Minibinder edits against Saezia sanguinis galactoside O-acetyltransferase

The binder covered a surface of galactoside O-acetyltransferase from Saezia sanguinis made up of helix, strand and loop residues, with hydrophobic and charged side chains side by side. All structures and binding outcomes here were computed, not measured.

Target sequence: MPIYRLGEKVPQIDATAWIAPGVQIIGQAQIDAYASIWFGTVIRADNDLVHIGENSNIQDGCVVHNDKGTPVIIDANVTVGHQVMLHSCQVGQGSLIGMQSVLLSGARIGRDSLVGAGSLVTEGKVFPDGVLVMGRPARVVRELTEADRALIQESVRGYKEKAQMYMRELKEFHV

Starting binder, 78 residues: SRIDEAARNLARAIRSLEAEIIRYIFGVLLGGDEELQEEAAEFAERTDDLEELEDYIRKILEKNPSEEAYNYALSFGQ

Predicted complex (target, then binder):
Amino acid sequence: MPIYRLGEKVPQIDATAWIAPGVQIIGQAQIDAYASIWFGTVIRADNDLVHIGENSNIQDGCVVHNDKGTPVIIDANVTVGHQVMLHSCQVGQGSLIGMQSVLLSGARIGRDSLVGAGSLVTEGKVFPDGVLVMGRPARVVRELTEADRALIQESVRGYKEKAQMYMRELKEFHV
Amino acid sequence: SRIDEAARNLARAIRSLEAEIIRYIFGVLLGGDEELQEEAAEFAERTDDLEELEDYIRKILEKNPSEEAYNYALSFGQ
Repeated sequence: MPIYRLGEKVPQIDATAWIAPGVQIIGQAQIDAYASIWFGTVIRADNDLVHIGENSNIQDGCVVHNDKGTPVIIDANVTVGHQVMLHSCQVGQGSLIGMQSVLLSGARIGRDSLVGAGSLVTEGKVFPDGVLVMGRPARVVRELTEADRALIQESVRGYKEKAQMYMRELKEFHV
Repeated sequence: SRIDEAARNLARAIRSLEAEIIRYIFGVLLGGDEELQEEAAEFAERTDDLEELEDYIRKILEKNPSEEAYNYALSFGQ
């Protein structure tokens, strides 16, 4: 499993977190309890901290990178969908970033929010809590409802259970 | 296809939720068409079959092509 220190920059990964085969983690990455990082994701924390909060999932093929002075902070109970690009951005707890979205430097997503699949959140854009954000460039579409939040919460719960199943059941098959 | 993937994602995400929540989500996809929302509400009350749910969502997306509806549904990928 290609997890690398870079000089004094050492990954810190909670024992309960799951890191899929083929994930690459470099440098000062902090991965909290029950977080999961899925196949093909690259976390390159060579310039500043990358923090993945408790219960959060970073799905397959994501790229996480930052510049000096601008860490990536993903709070607790966040879902980051397949093939998301996260660069020097922050995501508030309980939010979902739809697959193939791009969050550029200085972007901030509030708590309990949804960034719809394929969105481009441009440099420095700050969105409030509890909103649906969509588009290229992204804009607030509406406030989230209880139904929207139920779907988001189900995603977090489902991925946490799925990661635990992978920790038990995933085995290399020799062909 | 994109529509097939979107329908599948949403169907799997909502199948275990209460019918009232499913009804609201269908309303999001239909963009406020009240007559179609009533038909969707009746469907939500009677189905617990994942394939039927997926097929129904696909039909909604095909009849009401909207980037917002597609991207909303895609966001719940499993």

Each variant was compared with the parent sequence, meaning the best design up to that point. Residues belong to the binder unless marked as the target's.

The first variant combined L to I at position 10, Y to K at position 24 and E to K at position 68. L10 had grazed target L151, Y24 had rested on target A147, and E68 had met target M134 and formed a salt bridge with target R139. The calculation was indifferent, and the parent sequence stayed. K24 found no stable partner and K68 only brushed target M134, suggesting that the lost contacts were dispensable in this background.

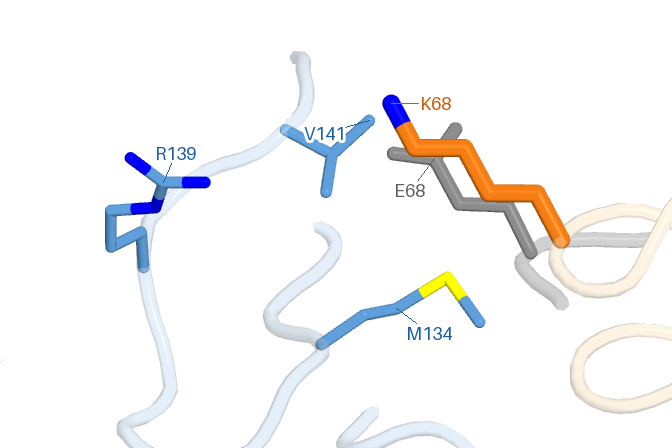
E to K at position 68 near target M134, R139 and V141, with the old side chain gray, the new one orange and target residues blue. The close-ups each come from a single predicted structure, whose polar contacts are dashed; the text counts only contacts that most of the models share.

Next came N to D at position 9, I to V at position 21 and N to S at position 71. N9 had skimmed target M99, I21 had lain against target A147, and N71 had hydrogen-bonded to the backbone of target A117. The variant was disfavored and dropped. It could not be placed reliably on the target, so contacts offered no explanation.

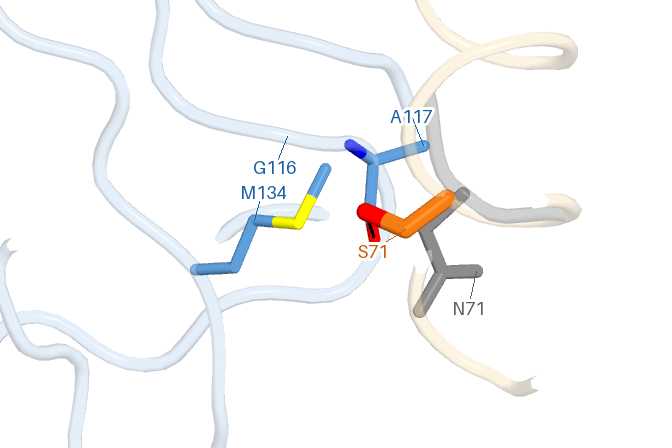
N to S at position 71, with target G116, A117 and M134.

Another variant carried R to H at position 12, Y to Q at position 24 and V to E at position 28. R12 had lacked a stable contact, Y24 had rested on target A147, and V28 had just reached target R142. The calculation favored it, and it became the parent sequence. E28 formed a salt bridge with target R142, Q24 grazed target E146 and A147, and I21 gained packing against target E146. Pairing a carboxylate with the arginine plausibly helped, although that edit was not tested alone.

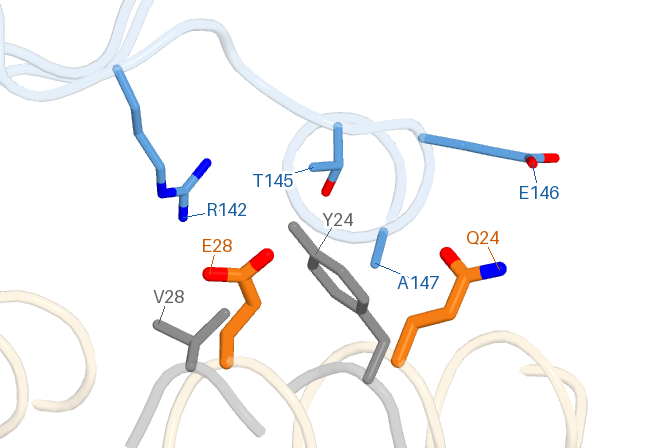
Y to Q at position 24 and V to E at position 28, with target R142, E146 and A147.

At the binder's C-terminal end, Y to W at position 72 joined F to L at position 76 and Q to R at position 78. Y72 had packed against target L114, D148 and L151, hydrogen-bonding to the aspartate. F76 had contacted target L96 and L151, and the Q78 backbone had hydrogen-bonded to target Y159. This set was strongly disfavored and gave no dependable pose. Reshaping both aromatic side chains may have spoiled their fit among the target's leucines.

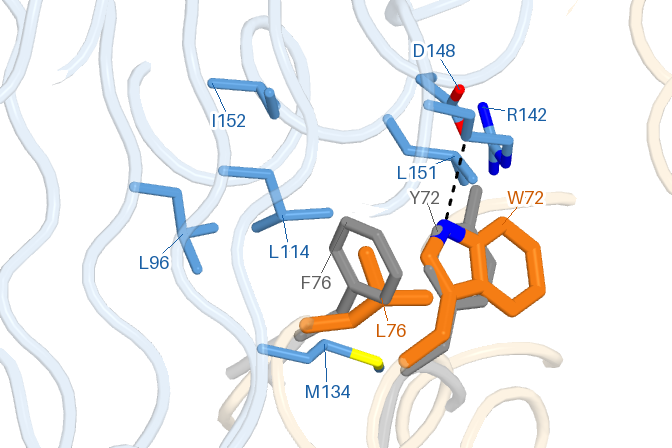
Y to W at position 72 and F to L at position 76, with target L96, L114, D148 and L151.

I to Y at position 14 was tried with I to V at position 21 and Q to V at position 24. I14 had leaned on target L151, while I21 and, more lightly, Q24 had touched target E146 and A147. The calculation strongly disfavored the result. No trustworthy pose emerged, so crowding by the larger tyrosine was only a possibility.

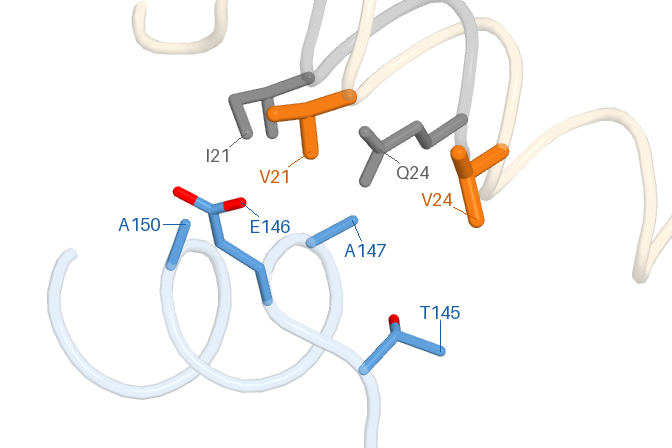
I to V at position 21 and Q to V at position 24, overlaid on the parent sequence's pose beside target E146 and A147.

The next edits were N to S at position 9, E to D at position 18 and I to L at position 21. N9 had skimmed target M99, E18 had held no lasting contact, and I21 had sat against target E146 and A147. Strongly favored, this variant became the parent sequence. L21 kept the same partners, while S9 and D18 had none. Q24, E68 and F76 gained packing on target A147, V141 and L114, respectively, whereas L10 lost packing on target L151, and S16 and L17 lost contacts with target E154. The binder may have settled differently, but no single edit could be credited.

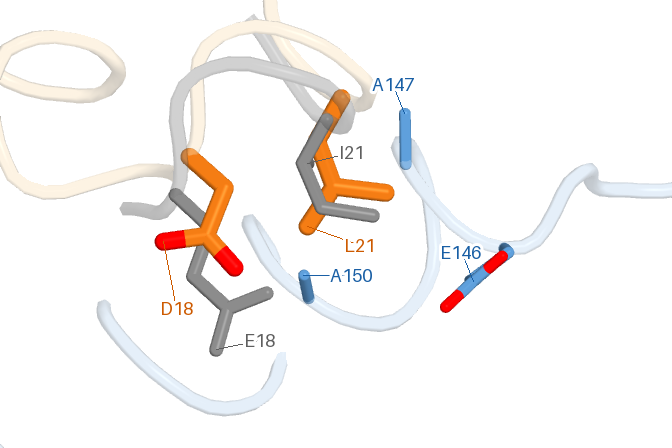
I to L at position 21 and E to D at position 18, with target E146, A147 and A150.

L to A at position 21 came with I to V at position 25 and S to A at position 75. L21 had covered target E146 and A147, I25 had met target A147 and L151, and S75 had hydrogen-bonded to the backbone of target A117. The calculation rated it about even, leaving the parent sequence in place. Packing thinned at positions 21 and 25, and the hydrogen bond vanished. New contacts from S16 to target E154 and from Q24 to target T145 may have compensated.

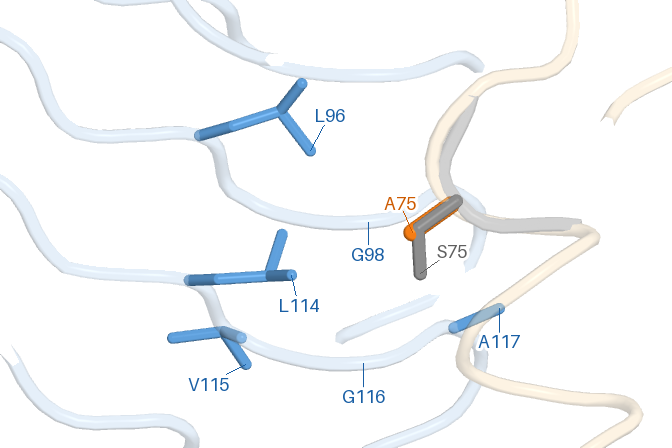
S to A at position 75, with target L96, L114 and A117.

Another set comprised L to M at position 17, E to I at position 28 and Y to N at position 72. L17 had touched target L151, E28 had paired with target R142, and Y72 had engaged target L114 and D148. It was strongly disfavored, with no reliable placement. Isoleucine cannot form a salt bridge and asparagine lacks tyrosine's reach, so either loss could have contributed.

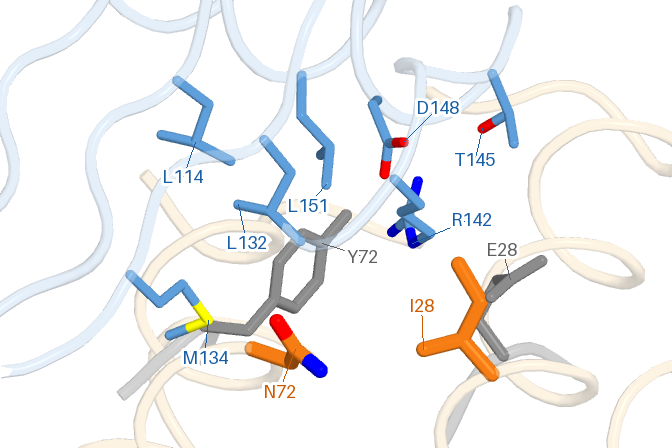
Y to N at position 72 and E to I at position 28, overlaid on the parent sequence's pose near target L114, R142 and D148.

A to Q at position 13 accompanied E to Y at position 28 and E to Q at position 68. A13 had grazed target L151, E28 had paired with target R142, and E68 had lain across target M134 and V141. The calculation disfavored this by a wide margin and left the pose uncertain. Removing negative charge near the target's arginines was one possible cause.

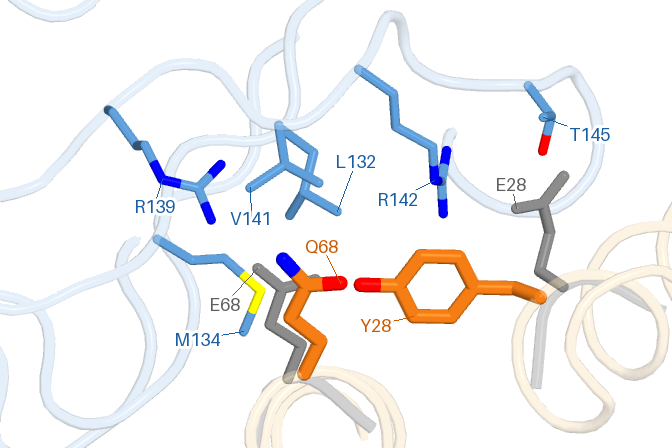
E to Q at position 68 and E to Y at position 28, overlaid on the parent sequence's pose near target M134, R139 and R142.

Then came I to L at position 22, I to V at position 25 and N to A at position 71. I22 had lacked a stable partner, I25 had met target A147 and L151, and N71 had packed against target A117 with a backbone-to-backbone hydrogen bond. The variant was favored and became the parent sequence. A71 retained that bond, which needs no side chain, and packed against target M134. Q24 gained a hydrogen bond to the backbone of target E146, V25 loosened its contacts, and L22 made none that lasted. Alanine's methyl group may have suited the hydrophobic methionine, though its effect was not isolated.

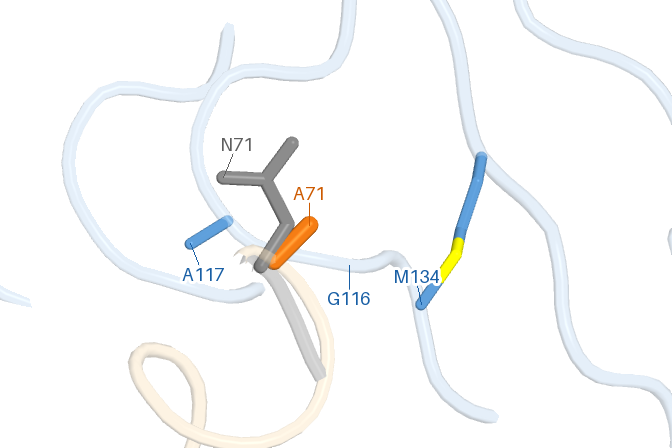
N to A at position 71, with target G116, A117 and M134.

I to L at position 14 was combined with Q to K at position 24 and E to V at position 28. I14 had leaned on target L151, Q24 had hydrogen-bonded to the backbone of target E146 and A147, and E28 had paired with target R142. The calculation strongly disfavored these edits. K24 formed a salt bridge with target E146, but that apparently could not offset the lost backbone bonds, the lost arginine pairing and lighter packing at position 14. E20 also came near the like-charged target E146.

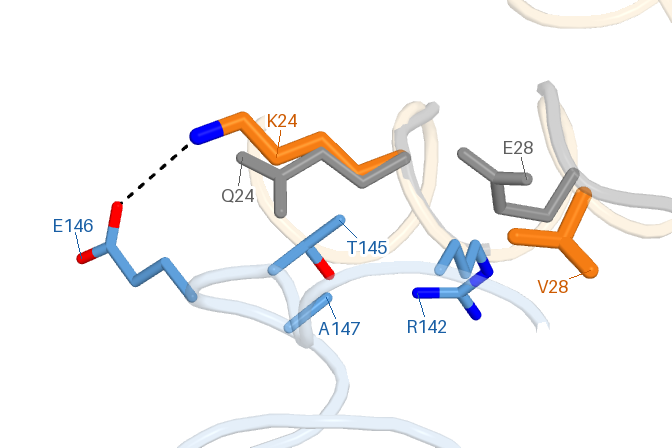
Q to K at position 24 and E to V at position 28, with target R142, E146 and A147.

A further variant had E to G at position 68, L to F at position 74 and G to A at position 77. E68 had packed against target M134 and V141 and bridged to target R139, while L74 and G77 had brushed the target loops around M99. It was strongly disfavored. F74 and A77 kept the same faint contacts, and G68 only grazed target M134. Since lysine had been tolerated here earlier, lost packing or glycine's tendency to loosen helices seemed likelier causes than charge alone.

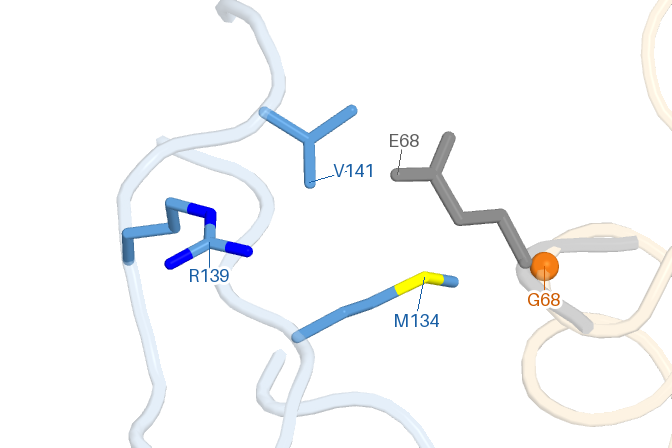
E to G at position 68, with target M134, R139 and V141.

E to V at position 5 was grouped with L to Y at position 21 and Q to R at position 24. E5 had made no lasting contact, whereas L21 and Q24 had both engaged target E146 and A147. This combination was heavily disfavored. Y21 kept the packing, but R24 lacked the backbone hydrogen bonds, E68 left target V141, and E28 approached the like-charged target D148. The bulkier side chains may have displaced the binder's second helix.

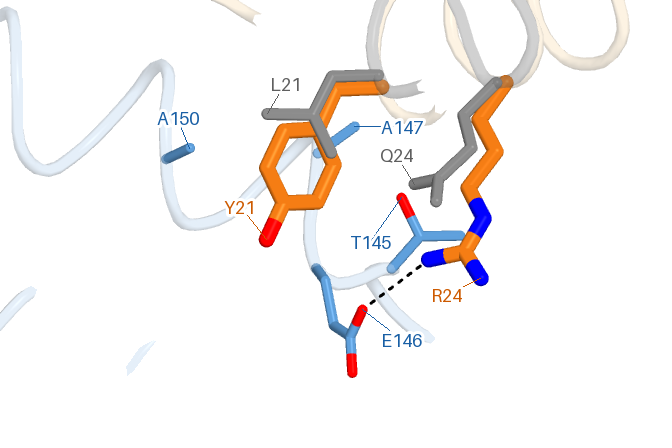
L to Y at position 21 and Q to R at position 24, with target T145, E146 and A147.

L to Q at position 17 went with Q to N at position 24 and E to Q at position 68. L17 had touched target L151, Q24 had bonded to the target backbone at E146 and A147, and E68 had engaged target M134, V141 and R139. The calculation strongly disfavored the variant. Q17 only brushed target E154, N24 kept its packing without the hydrogen bonds, and Q68 kept its packing without the salt bridge. Lost hydrophobic contact, shorter reach and lost charge could each have mattered.

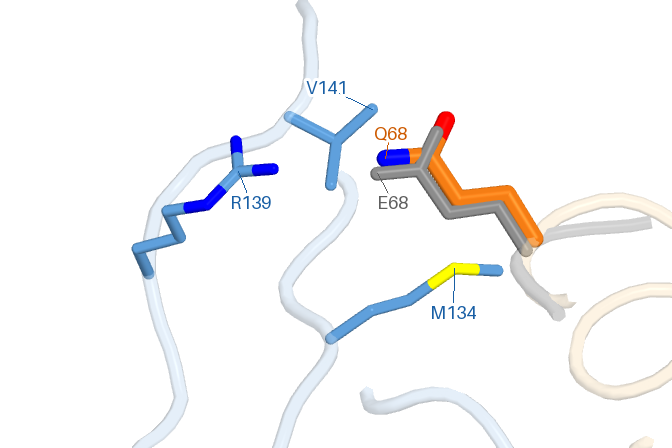
E to Q at position 68, with target M134, R139 and V141.

Another variant introduced L to W at position 17, F to Y at position 76 and G to F at position 77. L17 had touched target L151, F76 had nestled among target L96, L114 and L151, and G77 had skimmed target Q59, H82 and M99. It was strongly disfavored and yielded no credible pose. The added bulk, or a hydroxyl among leucines, may have fitted poorly.

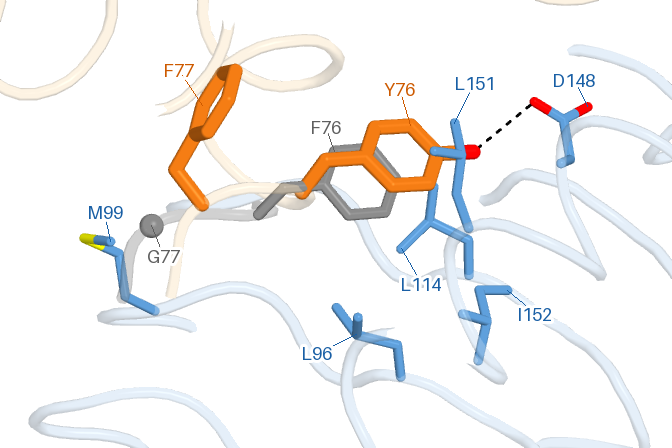
F to Y at position 76 and G to F at position 77, with target L96, M99, L114 and L151.

The best design overall carried forward S9, H12, D18, L21, L22, Q24, V25, E28 and A71. It was strongly favored over the start, and its interface was predicted with confidence.

Final sequence: SRIDEAARSLAHAIRSLDAELLRQVFGELLGGDEELQEEAAEFAERTDDLEELEDYIRKILEKNPSEEAYAYALSFGQ

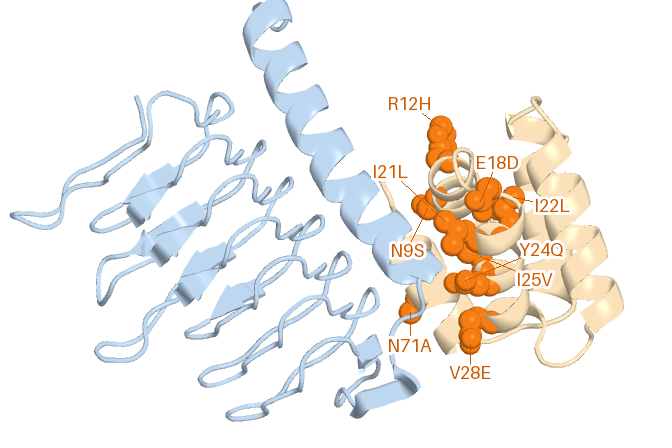
The final complex, with the target pale blue, the binder pale orange and side chains that differ from the start as orange spheres.

Against this target, the predictions favored hydrophobic side chains around target L151, L96 and L114: aliphatic I14 and L17, aromatic F76, and Y72, which also hydrogen-bonded to target D148. They favored L21 against target E146 and A147, with Q24 long enough to reach the backbone there, and glutamates at positions 28 and 68 facing target R142 and R139. Small A71 and S75 lay along target A117, although the serine's hydrogen bond appeared dispensable, and the Q78 backbone bonded to target H82 and Y159. Because edits came in groups, these preferences remained inferences. Once this interface had formed, the predictions disfavored variants that removed either glutamate, replaced Q24, Y72 or F76, or put large aromatics at positions 14, 17, 21 or 77.